Reading a nanobody interface on a WYL domain-containing protein

The starting design is a nanobody (VHH) that sits on a WYL domain-containing protein from Flavobacteriaceae, using its framework as well as its three CDR loops. The target sequence may be just one domain of that protein. All structures and binding changes here are computed predictions, not laboratory observations.

Target sequence: MYVKAQVKKAIIDKRNIFIKYRKFDGDISERLVSDLDYNNSYTDDGFYNDHIKGFCHLRGEERTFRVSRITSITLL

Starting nanobody: QVQLQESGGGLVQAGGSLRLSCAASGRTSGIEYMGWYRQAPGKERELVATITSGGEPFYADSVRGRFTIARDNAKNTVYLQMNSLNPEDTAVYYCNAVGRDSSGRRKEAYWGQGTQVTVSS

The predicted pose of the binder on its target:
């Protein structure tokens, strides 16, 4: 999948990403995220296979994002 | 530790231009990113543009080609040139900076108070 491949590339290359992220309520938010890494220890009910973590510039804090909710990704 | 002061907002007719400025003061040596976000009534705050200390810009799709971000490192100031403004650009515009704390271990985000931009038809 394109998003999965770009996430892997961003983590390997230590690049920031700009994402469009589908929240649970269906709304799209835009996030600039730095210091990316996998967070695959974050699992519940078996429907979370891939998670990433990083510093969310909008929130000013580290956040976890489910890769399946990323609808758009740009590597910076 | 970092204070941001915006200026340049105001009322402008559709098709017009405005230039926003944001000066950073305090511990500015740790700033890695400066940029602009905006928030319209009833909407979430959204990225407009960001620029690295090396001058590499990034733009949200909604403003690409119309807005230009520039940074003057000697003045610790970031600028947003906004051209071809339309009513959908009406929002409070917030200056943002992201850098590391004095230890170098933690990133921190800083925000200005915001400046109103109103685009009338």

Residues are numbered sequentially along each chain, not by an antibody scheme. In the nanobody's CDR1, Tyr33 hydrogen-bonds to target Asn16 and lies against His57. In CDR2, Thr50 meets target Leu32, and Phe58 rests on Phe18 and Leu76. In CDR3, Val98 contacts target Phe55 and His57, Arg100 and Lys107 form salt bridges with Asp35, and Lys107 also leans on Asp35 and Phe55.

From the framework, Tyr37, Arg45 and Trp111 gather around target Leu58, and Leu47 touches target Phe18. The nanobody's Glu44 pairs with target Lys23, while its Glu46 sits near the like-charged target Glu30.

Each variant carries one mutation in the nanobody and is compared with the baseline, the best design up to that point.

1. What does E108P do in CDR3? The modelled interface improves. Glu108 only grazes target Phe55 and Pro108 has no lasting contact, but the surrounding contacts shift. Arg106 takes over from Lys107 in the salt bridge with target Asp35 and settles against Phe55, while Tyr33 replaces Thr50 in packing against target Leu32. Proline restricts the backbone, so it may favor a loop shape that presents Arg106 well. E108P joins the baseline.

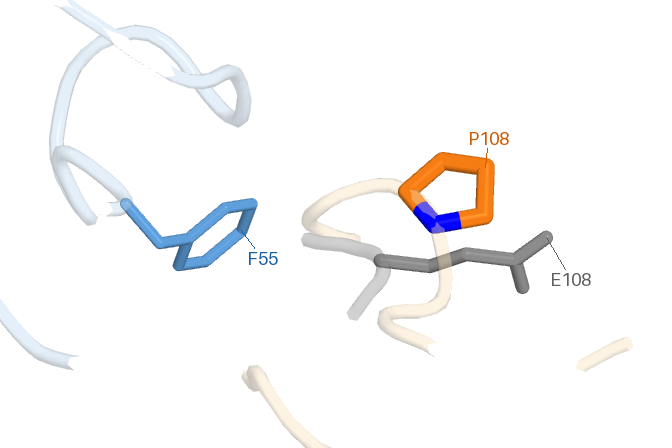
The E108P site beside target Phe55, with the old side chain in gray, the new one in orange and target residues in blue. Only one of the repeated predictions is pictured each time, with dashes for its possible hydrogen bonds; the text counts only contacts that most of the models share.

2. How does a proline fare next door, in K107P? The outcome is much worse, and the model cannot place this variant with confidence. Lys107 now only brushes target Phe55, so lost contact is a weak explanation. Consecutive prolines may force CDR3 out of a useful shape, though the uncertain structure cannot confirm this. Lys107 stays.

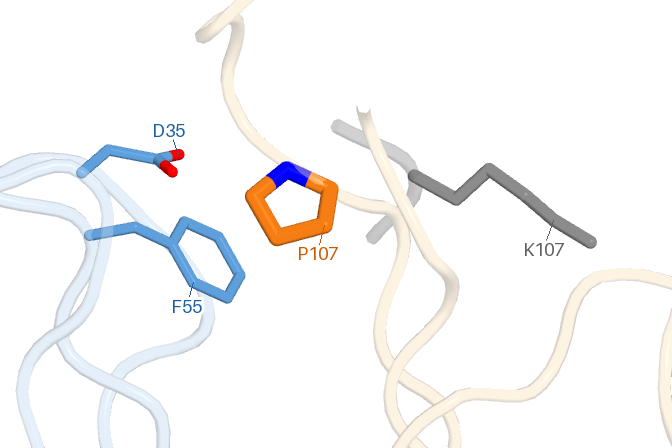
K107P with target Asp35 and Phe55, the variant overlaid on the earlier design's pose.

3. Does the isomer swap I31L in CDR1 make a difference? Predicted affinity is higher. Neither isoleucine nor leucine keeps a steady hold on the target, so the contacts do not explain the gain. Moving the side-chain branch away from the backbone might help CDR1 settle. I31L is carried forward alongside E108P.

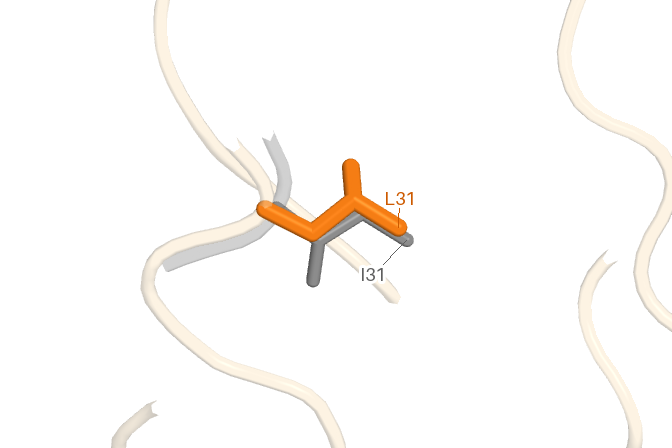
Close-up of I31L, with no target residue near enough to be drawn.

4. What follows from A109Q, near the end of CDR3? The prediction deteriorates sharply, with no reliable binding pose. Ala109 lies at the edge of contact with target His57 and Gly60. A methyl group fits there, whereas the longer, polar glutamine may crowd the target's loop. The baseline keeps alanine.

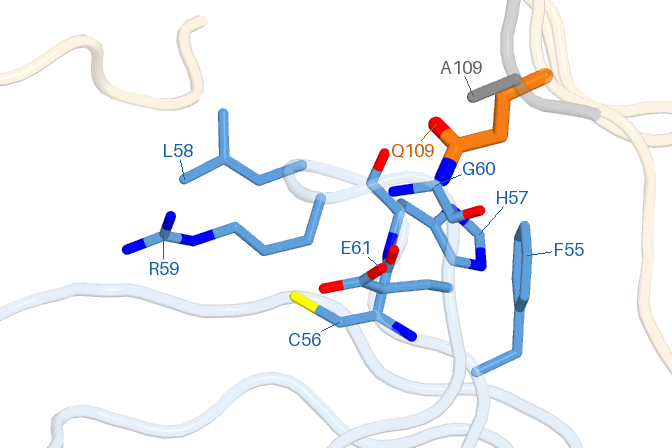
A109Q overlaid on the earlier design's pose, beside the target stretch from Phe55 to Glu61.

5. What is the effect of R106P in CDR3? This variant fares far worse, and its position on the target is uncertain. Arg106 forms a salt bridge with target Asp35 and lies against Phe55, uses that suit a long side chain with a charged tip. Proline has neither the charge nor the reach, and may also distort the loop. The mutation is dropped.

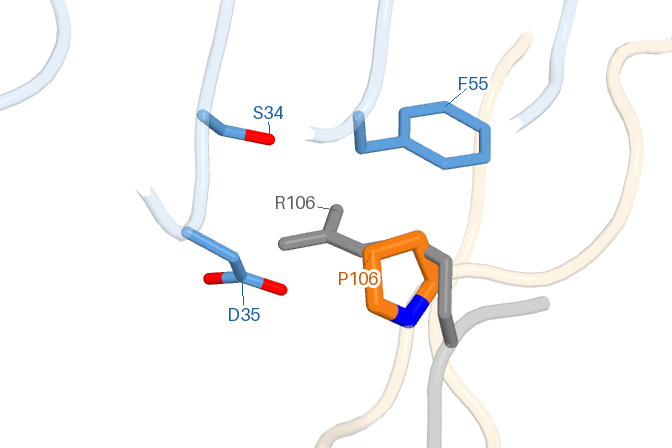
The R106P site with target Ser34, Asp35 and Phe55.

6. How does the interface respond to Y33R in CDR1? The mutation is predicted to weaken binding greatly. Tyr33 hydrogen-bonds to target Asn16 and packs against Leu32 and His57, whereas Arg33 retains only the Leu32 contact. Tyrosine's rigid ring and hydroxyl seem to serve this partly polar, partly hydrophobic spot better than a flexible, charged chain. Tyr33 remains.

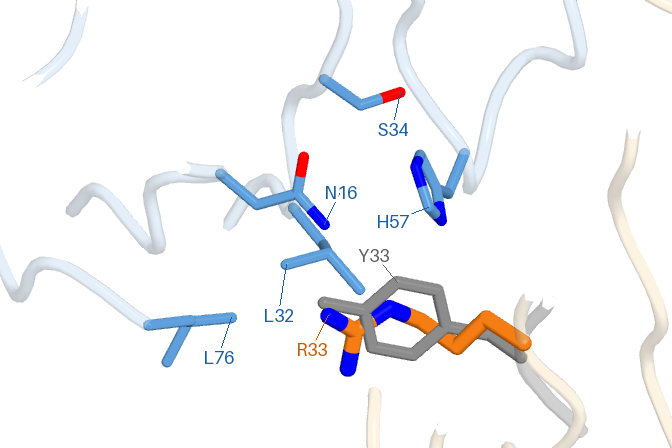
Y33R among target Asn16, Leu32, Ser34, His57 and Leu76.

7. What happens when F58I exchanges a ring for a branched chain in CDR2? The modelled interface improves. Ile58 preserves the contacts with target Phe18 and Leu76 and adds Leu32, suggesting that its compact shape fits this hydrophobic patch better. Elsewhere, the nanobody's Asp61 gains a backbone hydrogen bond to target Glu30 and replaces Glu46 as the negative charge close to it. Trp111 loses its contact with target Leu58. The gain may therefore reflect a small resettling of the nanobody as well as local fit. The baseline now carries E108P, I31L and F58I.

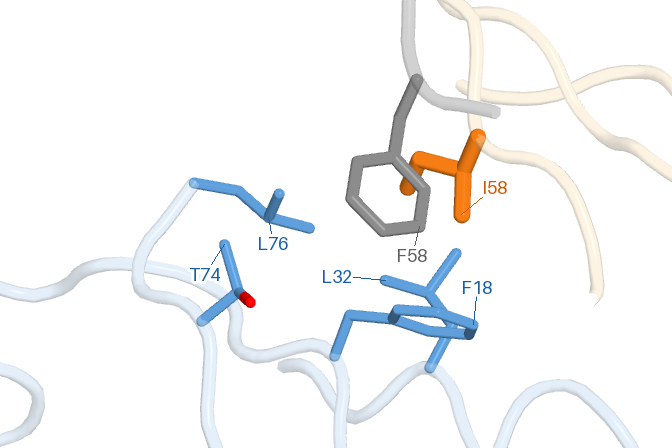
F58I with target Phe18, Leu32, Thr74 and Leu76.

8. Where does R100S in CDR3 lead? Predicted affinity is much lower. Arg100 forms a salt bridge with target Asp35, while the short, neutral serine makes no stable contact. The loop's other contacts also change: Lys107 returns to Asp35 and Phe55, and Arg106 leaves both. Arg100 thus appears to supply charge and to help hold its neighbors in place, and it is retained.

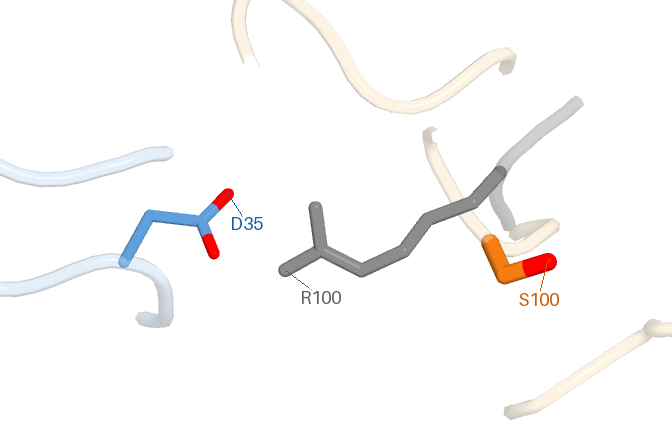
The R100S site and target Asp35.

9. What comes of removing a CDR2 side chain with T50G? The result is a large setback, with no dependable pose for the complex. Thr50 makes only glancing contact with target Leu32, which hardly accounts for so large an effect. Threonine suits a beta strand, and glycine may loosen the local structure or leave a gap beside the interface. Thr50 is kept.

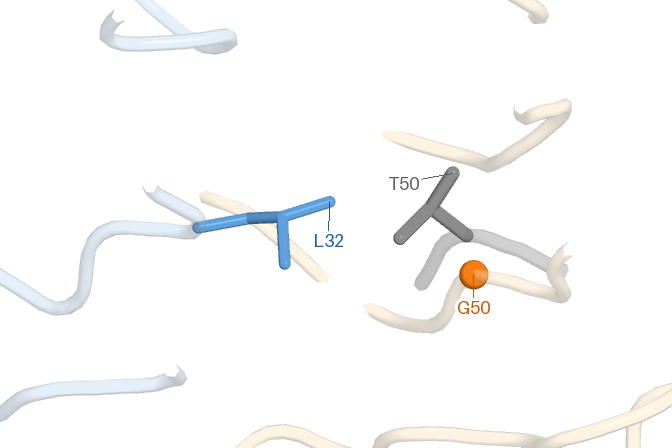
The T50G site and target Leu32.

10. Does R105K, which trades one positive CDR3 side chain for another, matter? Predicted affinity is essentially unchanged. Neither residue engages the target steadily, and the charge is conserved, which probably explains the indifference. The baseline stays as it is.

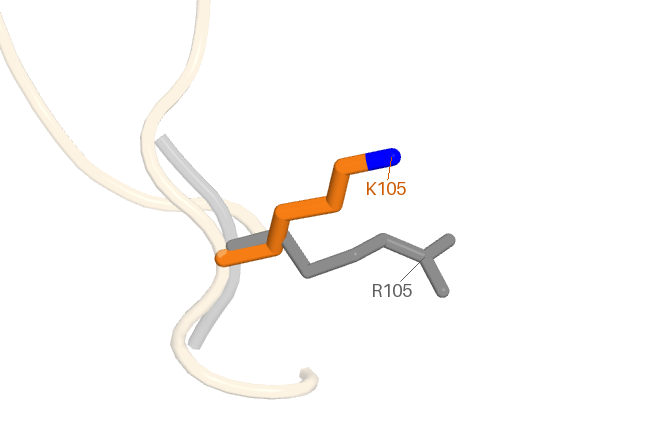
Close-up of R105K, where no target residue lies close enough to show.

11. What about T52S in CDR2? The modelled interface is about as good as before. Serine keeps the hydroxyl and gives up a methyl group, and neither side chain has a persistent target contact. That methyl seems to contribute little, and the mutation is not adopted.

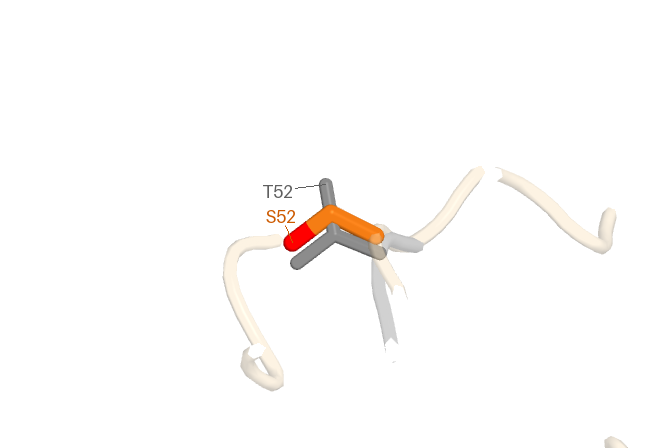
Close-up of T52S, with no target residue within drawing range.

12. How does a hydrophobic residue do in CDR3, with R106L? The modelled interface deteriorates markedly. Leu106 lies against target Asp35 and Phe55 but cannot form arginine's salt bridge. New contacts do appear: Tyr37 packs against target His57 and hydrogen-bonds to its backbone, and Ala109 makes a backbone-to-backbone hydrogen bond with target Gly60. Meanwhile, Tyr33 loses target Leu32 and Val98 loses His57. Covering a carboxylate with a nonpolar group in place of a charged partner is a likely cost. The baseline keeps Arg106.

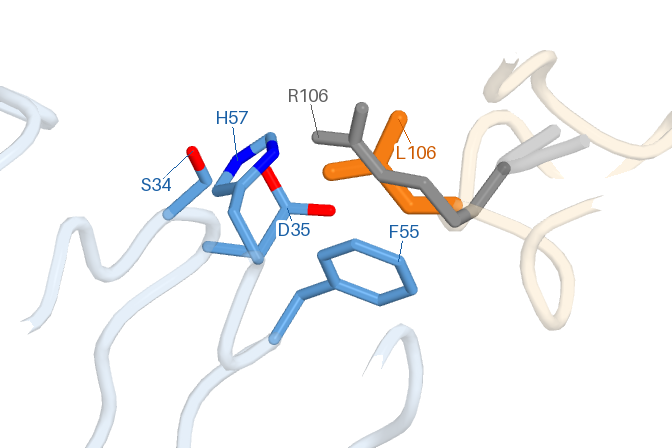
R106L with target Ser34, Asp35, Phe55 and His57.

13. What does R106Y bring to the same position? It is predicted to weaken binding substantially. Tyr106 hydrogen-bonds to target Ser34 and spreads across Ser34, Asp35, Phe55 and His57, but the salt bridge is gone. Proline, leucine and tyrosine differ widely in shape yet all lack a positive charge, which points to the pairing with Asp35 as more valuable than extra coverage. This variant is set aside.

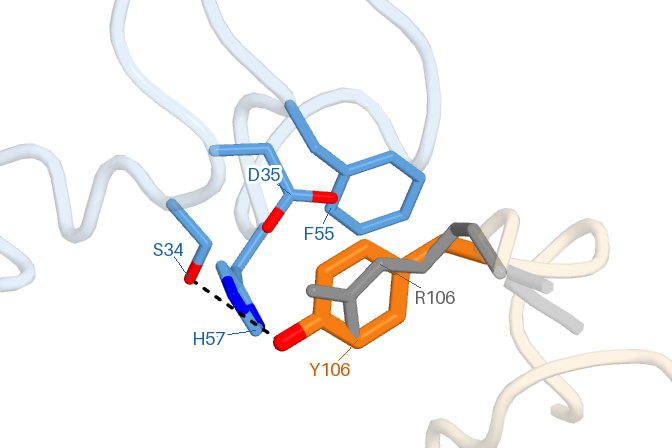
R106Y with target Ser34, Asp35, Phe55 and His57.

14. What is the result of V98H, early in CDR3? Predicted affinity falls steeply. His98 meets the same target residues as valine, Phe55 and His57. Elsewhere, Arg45 gains a hydrogen bond to the backbone of target Leu58, and the nanobody's Ile58 loses target Leu32. These changes explain little on their own, but a larger, polar ring may sit poorly where a compact hydrophobic group fits. Val98 stays.

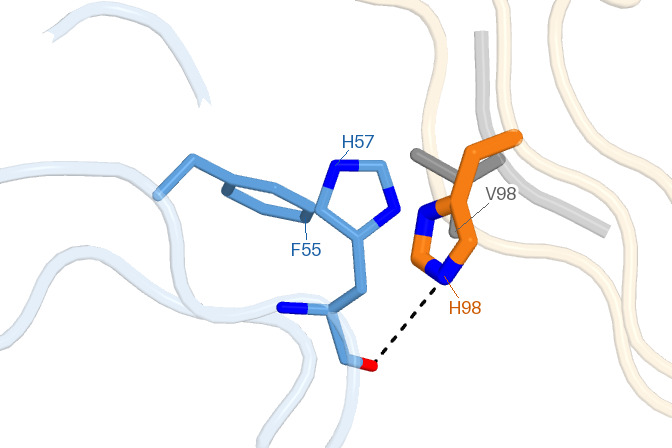
V98H beside target Phe55 and His57.

15. How does Y33K play out in CDR1? The prediction is far poorer, and the model finds no convincing placement. Lysine lacks the ring and hydroxyl with which Tyr33 engages target Leu32, His57 and Asn16. Together with Y33R, this suggests that a long, positive side chain is a poor substitute here. Tyrosine is retained.

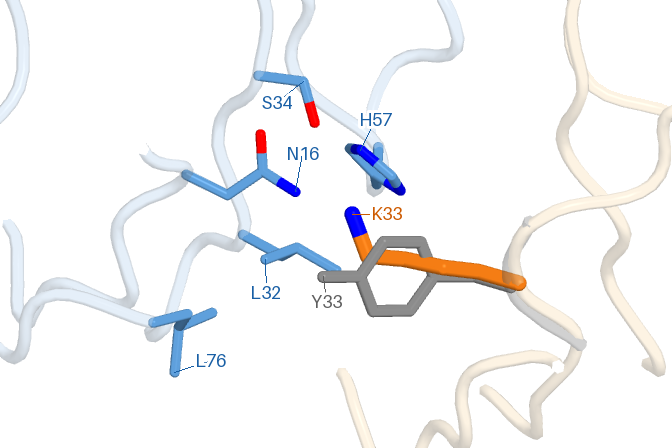
Y33K overlaid on the earlier design's pose, with target Asn16, Leu32, Ser34, His57 and Leu76.

16. What does dropping a hydroxyl do in Y59F, in CDR2? Predicted binding holds roughly steady. Both rings merely skim target Phe18 and Glu30, so the hydroxyl appears to play little part. The baseline is unchanged.

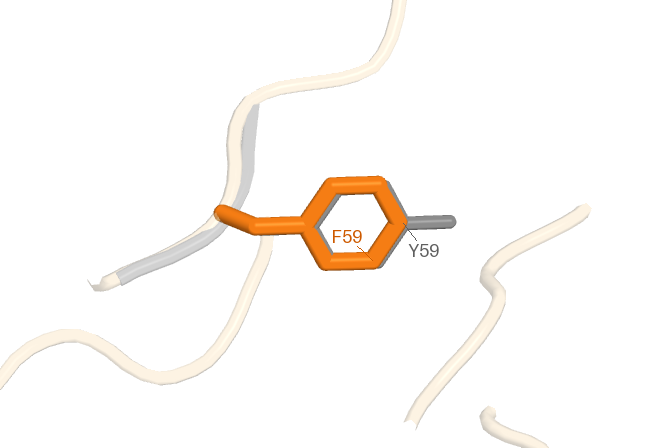
Close-up of Y59F, with no target residue close enough to appear.

The best design overall is variant 7, combining I31L, F58I and E108P. Its predicted binding is far better than that of the starting design, and its interface is modelled with confidence.

Final nanobody: QVQLQESGGGLVQAGGSLRLSCAASGRTSGLEYMGWYRQAPGKERELVATITSGGEPIYADSVRGRFTIARDNAKNTVYLQMNSLNPEDTAVYYCNAVGRDSSGRRKPAYWGQGTQVTVSS

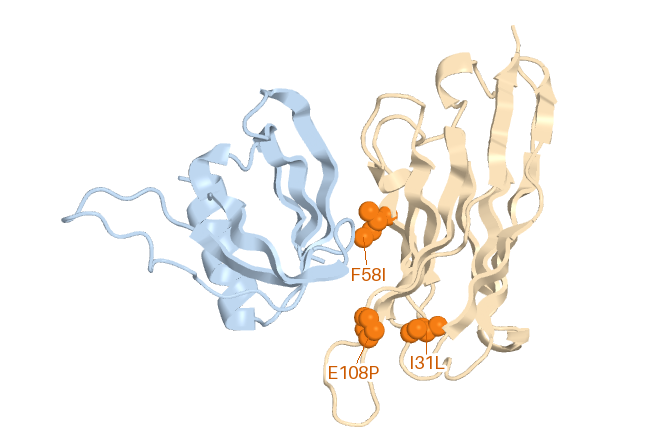
The whole final complex, with the target in pale blue, the nanobody in pale orange and the side chains that differ from the start as orange spheres.

What does this target want from a binder? The predictions favor positive charge at target Asp35, supplied by both Arg100 and Arg106, with Arg106 also lying against Phe55. They favor a compact hydrophobic residue at nanobody position 98, against target Phe55 and His57, and a branched one at position 58, against target Phe18, Leu32 and Leu76. Tyrosine suits position 33, where it joins packing on target Leu32 and His57 to a hydrogen bond with Asn16.

The framework completes the modelled interface, although these positions are untested. Tyr37 and Arg45 meet target Leu58, and Leu47 meets target Phe18. Glu44 and Asp61 form salt bridges with target Lys23 and Lys20, respectively, though Asp61 also remains close to the negative Glu30.

Among nanobody residues with little direct contact, the predictions favor Leu31 and Pro108, and tolerate conservative swaps at 52, 59 and 105. They argue against neutral replacements at 100 or 106, long positive side chains at 33, histidine at 98, glycine at 50, proline at 107 and glutamine in place of the small Ala109.